The target was a lipocalin-like domain-containing protein from Flavobacteriaceae.

Target sequence: MKTKTLFFITLFGILFASCESELSTKDFMVDSWQTTYLKIEMVTVNKTDSLQVYEDKFENNPTLVAQSKYNKDGTFSAWFKNKKGEQVSKSTGKWNVVKDSLTVEFNYGGRDMKVSYFITKTDEGFIGKSTYDWDEDGDFDDLLTMETKRIKTD

Starting nanobody, numbered sequentially along the chain: QVQLQESGGGLVQAGGSLRLSCTYSGQTDSILALGWFRQAPGKERETVATITTNSGSTQYADAVKGRFTISRDNAKDTVYLEMNSLKPEDTAVYYCASLRLVPTFAVEYNWGQGTQVTVSS

In silico complex, binder last:
Amino acid sequence: MKTKTLFFITLFGILFASCESELSTKDFMVDSWQTTYLKIEMVTVNKTDSLQVYEDKFENNPTLVAQSKYNKDGTFSAWFKNKKGEQVSKSTGKWNVVKDSLTVEFNYGGRDMKVSYFITKTDEGFIGKSTYDWDEDGDFDDLLTMETKRIKTD
Amino acid sequence: QVQLQESGGGLVQAGGSLRLSCTYSGQTDSILALGWFRQAPGKERETVATITTNSGSTQYADAVKGRFTISRDNAKDTVYLEMNSLKPEDTAVYYCASLRLVPTFAVEYNWGQGTQVTVSS
């Protein structure tokens, strides 16, 4: 009789812990973020396999740092933070996640932009990967990789 | 946004040299890379040379390696393309372009109007 009661209490505790470990990527994104790593790989498509790589680890007092906030209502904001700690170049828009694909839509400098990222969760934040076509040849071979950390924003 | 303006194009004989210049202005603090591109009549635009703003790393199309040099003068907000040993197949409109980070982890491309380079045989 007493042993069966202990068994149920132990099982109940395990089930509650398991339920809290399964956060969807959409629910995970509802937070504030700062970019801590950026890599862009630029490929020439028609003439060479030359690869230009831009990489920034945001070391040594960076001039601008990208920050963002994703809201439960499907709105977001993003901005740079300068060396004085001021927010500059603020943009707002809409976001959604389907599985692990984040899509953001915003207007920046009078242009409507839509970008998609594949999201991988990390201990401190997430990795986002996207493709771009810098030379406008129709091959989306240019790769963007960002890493982030969770932050608090007002 | 970034505004870009090319200059220095013209007519040159094969084996000759030209230097293109591109001045840029606007939101230049978030520019990640600058590049020169070209488009010959009836062809798609192609990358010629690129340079990064944080390290100065350069890359070149195979067709121009050893003949062309990209460089940047930060004090003048200017990127250059030194073109040597020019060939008729280098005839094209040459464009300057910038790649800029926007806060949403997206990139913004901006293009100049182009400058014509004509290499006669």

Nothing here was measured; every structure and outcome is a computed prediction.

## Step 1: Pro103 and Tyr109

We changed the binder by Pro103Phe/Tyr109Ile, both in CDR3, and what followed was weaker predicted binding. Proline had nestled against target Ala78, Trp79 and Phe80; phenylalanine lay toward Phe76 and Phe106 instead. Isoleucine traded target Asp133 and Trp134 for Met42, and the binder shifted.

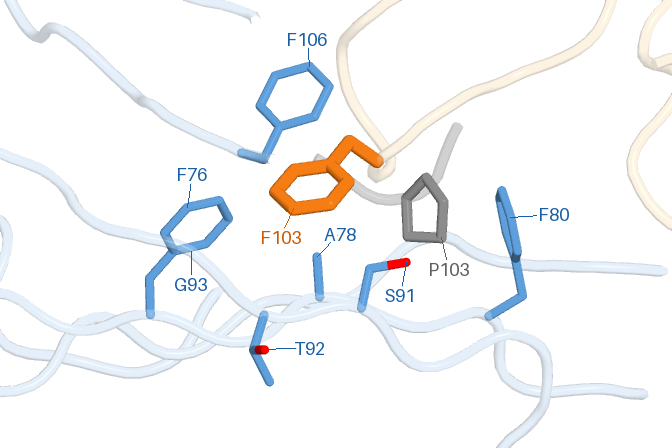
Pro103Phe near target Phe76, Phe80 and Phe106, with the old side chain gray, the new orange and target residues blue. Here and below, any dashes link polar atoms that lie close in one sampled model; the discussion ignores those that don't recur across predictions.

## Step 2: Thr50 and Arg100

For Thr50Tyr/Arg100Phe, the predicted outcome was a loss of affinity. In CDR2, tyrosine replaced threonine's hydrogen bond to target Gln52 with one to the Val53 backbone. In CDR3, phenylalanine still touched target Tyr108 but could not hydrogen-bond to it as arginine had. Either lost bond may have mattered.

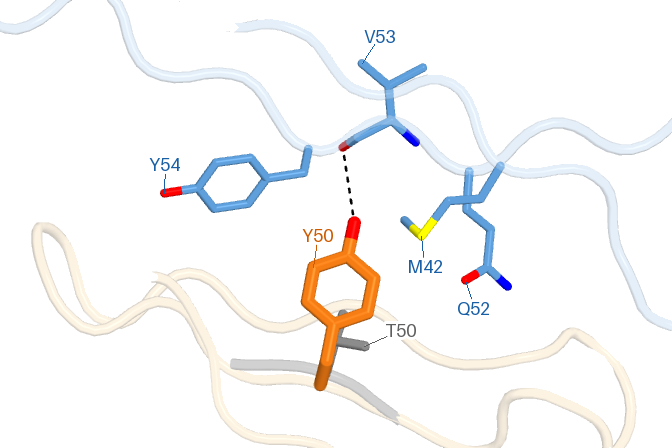
Thr50Tyr near target Gln52 and Val53, with the old binder laid onto the new pose.

## Step 3: Pro103 and Ala106

Computationally, the binder carrying Pro103Val/Ala106Pro bound less well than the parent sequence. Valine also left the target patch around Trp79. At binder position 106, the backbone hydrogen bond to target Tyr117 disappeared, plausibly because proline has no amide hydrogen to donate.

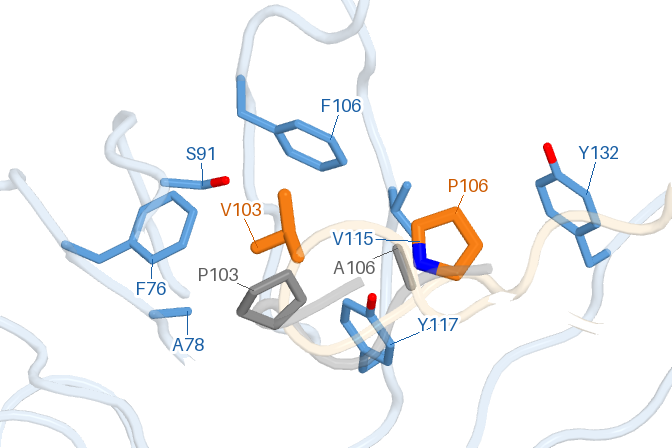
Pro103Val/Ala106Pro near target Phe76, Phe106 and Tyr117.

## Step 4: Leu32 and Tyr109

Leu32Tyr/Tyr109Trp impaired predicted binding. In CDR1, leucine had touched target Ile40 and Tyr54, whereas tyrosine kept only Tyr54. Tryptophan gained a hydrogen bond to target Asp142, but the binder moved and its Thr50 lost the bond to target Gln52. Perhaps the larger rings did not fit the original arrangement.

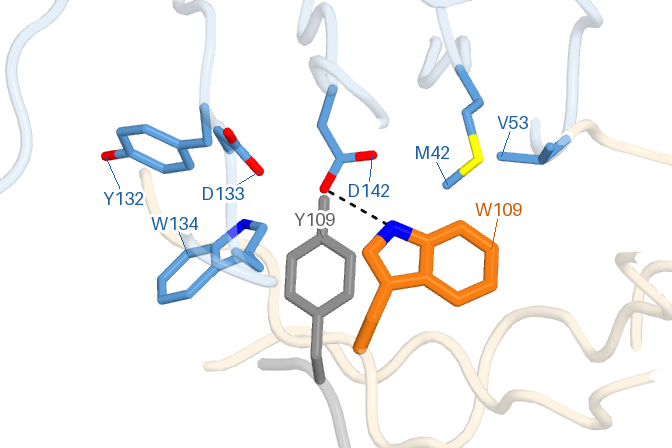
Tyr109Trp near target Met42, Trp134 and Asp142.

## Step 5: Thr58

With Thr58Phe alone, the prediction was essentially unchanged affinity, and the parent sequence stayed. Both side chains only grazed target Gln52, suggesting a tolerant position at the edge of the interface.

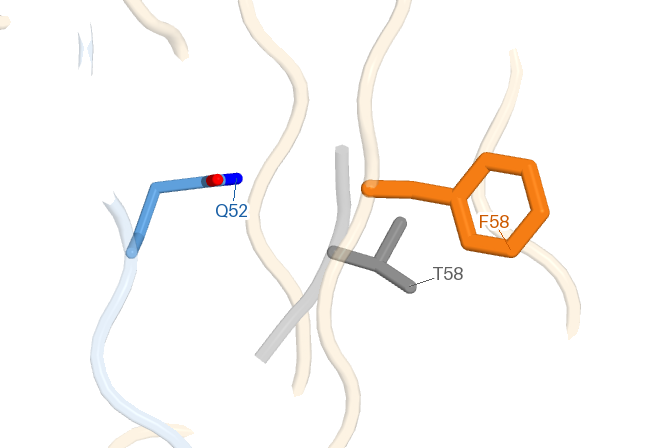
Thr58Phe beside target Gln52.

## Step 6: Leu101 and Thr104

In the model, Leu101Val/Thr104Tyr compared unfavorably with the parent sequence. The shorter valine lost leucine's hold on target Leu38 and Phe80. Tyrosine lost threonine's contact with target Phe76 and its backbone hydrogen bond to Tyr117. One side chain may have been too small and the other too large.

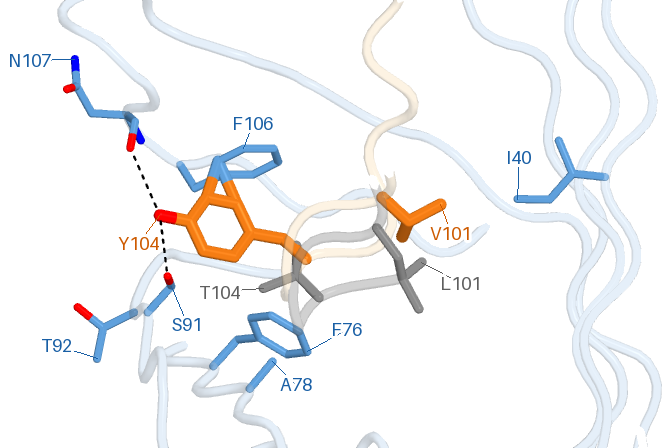
Leu101Val/Thr104Tyr near target Ile40, Phe76 and Phe106.

## Step 7: Leu32 and Thr53

Next came Leu32Glu/Thr53Val, and predicted binding fell sharply. Glutamate lost target Ile40, and a charge beside that hydrophobic side chain was probably costly. Binder Thr53 had only brushed target Tyr54, and valine made no lasting contact.

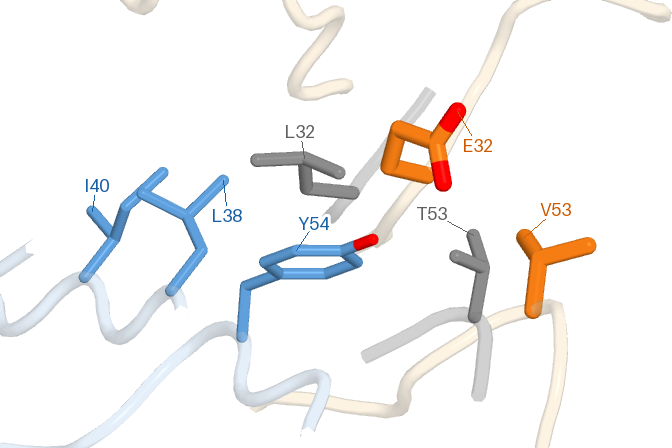
Leu32Glu/Thr53Val near target Leu38, Ile40 and Tyr54.

## Step 8: Leu34 and Leu99

For Leu34Lys/Leu99Phe, the computed result was lower affinity. Lysine lost leucine's faint contact with target Trp134, while phenylalanine kept Met42 but also lost Trp134. Position 34 usually faces a nanobody's core, so a charge there may have disturbed the binder itself.

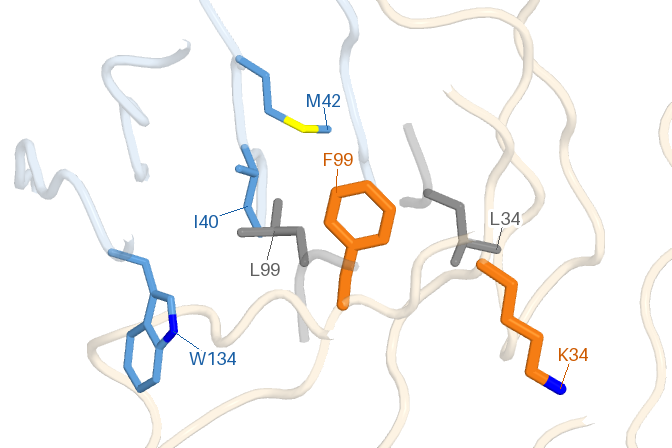
Leu34Lys/Leu99Phe near target Met42 and Trp134.

## Step 9: Leu32 and Thr58

Computationally, Leu32Val/Thr58Val bound better than the parent sequence and replaced it. Val32 kept target Ile40 and Tyr54, Val58 remained peripheral, and binder Gln59 picked up target Ser50. Such similar contacts did not explain the gain.

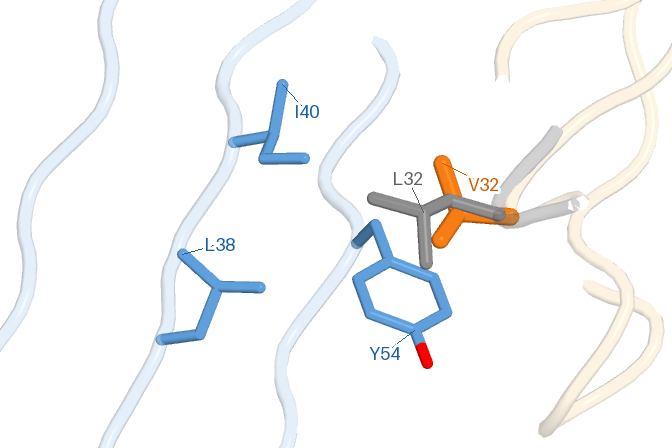
Leu32Val near target Ile40 and Tyr54.

## Step 10: Arg100 and Pro103

Arg100Lys/Pro103Ala weakened predicted binding. Lysine kept the charge but not the hydrogen bond to target Tyr108. Alanine abandoned the target's Trp79 patch for Phe106. As with phenylalanine and valine there, the binder shifted, hinting that proline's rigid ring held the loop in shape.

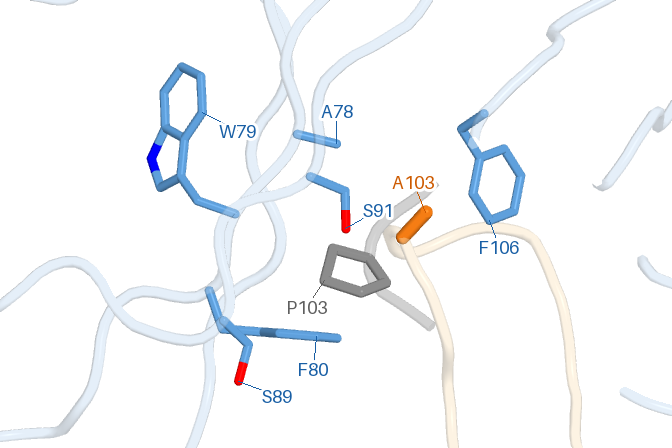
Pro103Ala near target Trp79, Phe80 and Phe106.

## Step 11: Leu99 and Val107

For Leu99Arg/Val107Phe, the forecast was a drop in affinity. Arginine added a salt bridge to target Asp142, and phenylalanine exchanged target Tyr132 for Ile40 and Trp134. Binder Ala33 and Thr47 lost contacts, however, so the added bulk may have cost more than the salt bridge returned.

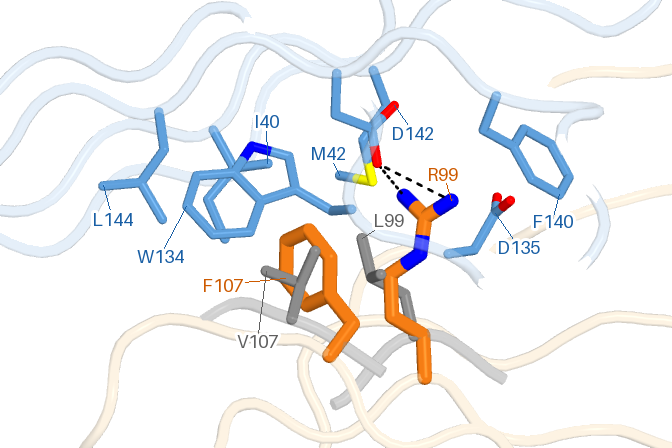
Leu99Arg/Val107Phe near target Ile40, Trp134 and Asp142.

## Step 12: Leu101 and Val102

The binder with Leu101Tyr/Val102Leu was modelled to bind more tightly and became the parent sequence. Tyrosine kept target Leu38 and exchanged Ile40 for Phe80, while leucine retained valine's partners, target Phe106 and Tyr108. Larger side chains probably filled this aromatic region better. Binder Gln1 and Asp29 also gained contacts.

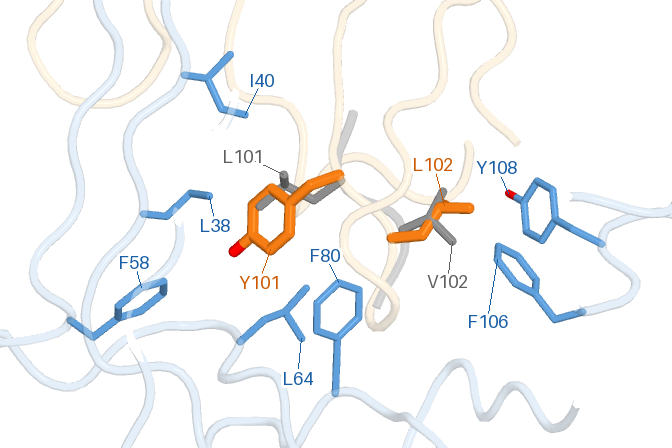
Leu101Tyr/Val102Leu near target Leu38, Phe80, Phe106 and Tyr108.

## Step 13: Ser57 and Leu102

We then came to Ser57Arg/Leu102Val, which greatly impaired predicted binding. Arginine lost both of serine's hydrogen bonds to target Gln52, and the return to valine gave up target Phe106. With CDR2 and CDR3 loosened together, neither substitution could be singled out.

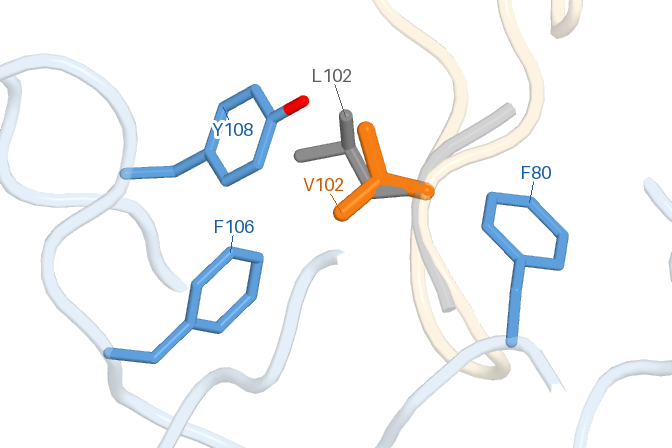
Leu102Val near target Phe106 and Tyr108.

## Step 14: Val32 and Thr50

With Val32Met/Thr50Leu, the expected outcome was reduced affinity. Methionine preserved the contacts with target Ile40 and Tyr54. Leucine, lacking threonine's hydroxyl, lost the hydrogen bonds to target Gln52. Tyrosine there had also lost its link to Gln52, making position 50 the likelier cause.

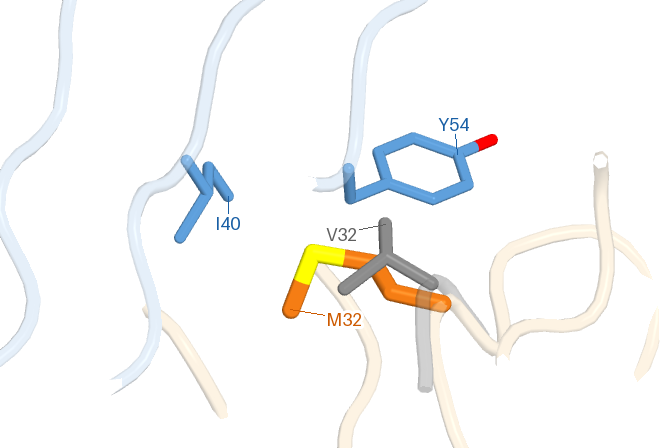
Val32Met near target Ile40 and Tyr54.

## Step 15: Val107

Computationally, Val107Leu compared favorably with the parent sequence and was carried forward. Leucine kept target Tyr132 and also reached Leu144, probably burying more hydrophobic surface. Elsewhere, binder Gln59 gained a hydrogen bond to the target's Ser50 backbone, while binder Ser57 lost one to Gln52.

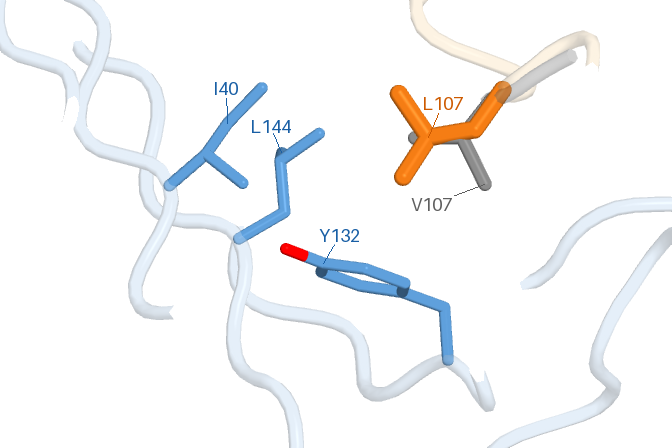
Val107Leu near target Tyr132 and Leu144.

## Step 16: Leu102 and Glu108

Leu102Gly/Glu108Asp brought a large fall in predicted binding. Aspartate kept glutamate's hydrogen bond to target Tyr108, but glycine lost Phe106 and scarcely met Tyr108. The binder took a different pose, perhaps because glycine left a gap and made the loop more flexible.

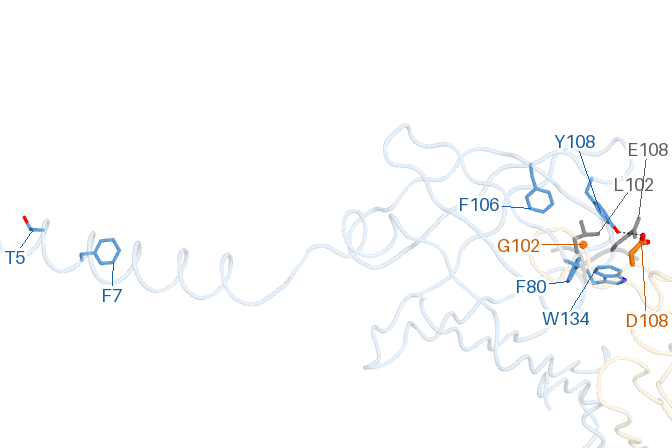
Leu102Gly/Glu108Asp with target Phe80, Phe106 and Trp134.

## Step 17: Thr52 and Leu99

For Thr52Ile/Leu99Thr, the prediction was a gain of affinity, making this the parent sequence. Isoleucine kept target Gln52 and added Tyr54, whose ring suits a hydrophobic neighbor. Threonine gave up leucine's contacts with target Met42 and Trp134, which therefore appeared dispensable.

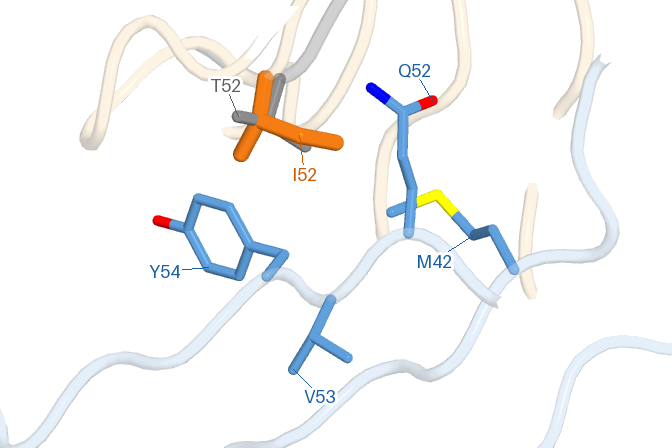
Thr52Ile near target Gln52 and Tyr54.

## Step 18: Asn54 and Ser57

In the model, Asn54Leu/Ser57Asn bound comparably to the parent sequence, which was retained. The two CDR2 positions lost hydrogen bonds involving target Glu55 and Gln52. Leucine's new contact with target Asp56, and a salt bridge from binder Lys65 to target Asp49, may have compensated.

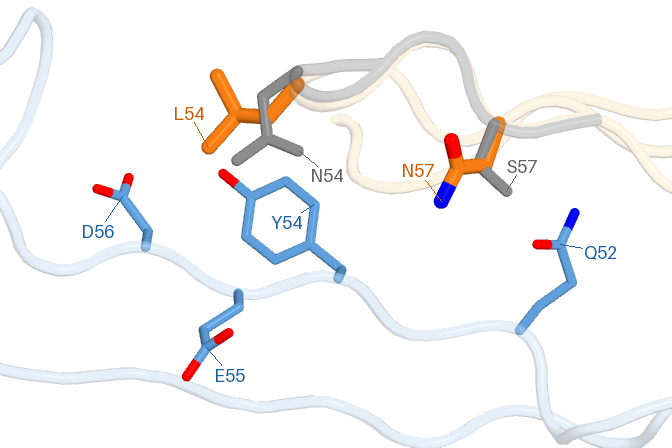
Asn54Leu/Ser57Asn near target Gln52, Glu55 and Asp56.

## What the predictions favor

The best design came from step 17 and carried Leu32Val/Thr52Ile/Thr58Val/Leu99Thr/Leu101Tyr/Val102Leu/Val107Leu. It was predicted to bind far better than the starting nanobody, with a confidently modelled interface.

Final sequence: QVQLQESGGGLVQAGGSLRLSCTYSGQTDSIVALGWFRQAPGKERETVATIITNSGSVQYADAVKGRFTISRDNAKDTVYLEMNSLKPEDTAVYYCASTRYLPTFALEYNWGQGTQVTVSS

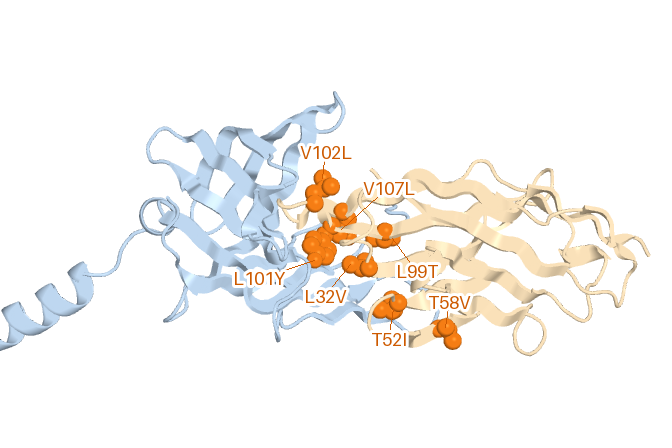
The final complex, target pale blue and binder pale orange, with side chains that differ from the start as orange spheres.

The predictions favored a CDR3 fitted closely to the target's hydrophobic strands. Binder Tyr101 lay against target Leu38 and Phe80, Leu102 against Phe106 and Tyr108, and Pro103 against the Trp79 patch. Binder Thr104 hydrogen-bonded through its backbone to target Tyr117, and Phe105, never varied, reached Leu38, Leu144 and Met146. Leucine at binder position 107, finally beside target Ile40 and Asp142, was the only gain traced to a single substitution.

Around that core, the models preferred compact hydrophobic side chains, binder Val32 and Ile52, against target Tyr54. They also favored hydrogen bonds from binder Thr50 to target Gln52 and from binder Arg100 to target Tyr108. Binder position 58 was tolerant, and position 99 needed no steady contact.

Since most substitutions came in pairs, the cautions are inferences. The predictions argued against replacing binder Pro103, shrinking positions 101 or 102, placing proline at 106, adding charge at 32 or 34, and putting bulky side chains at 50, 99 or 104.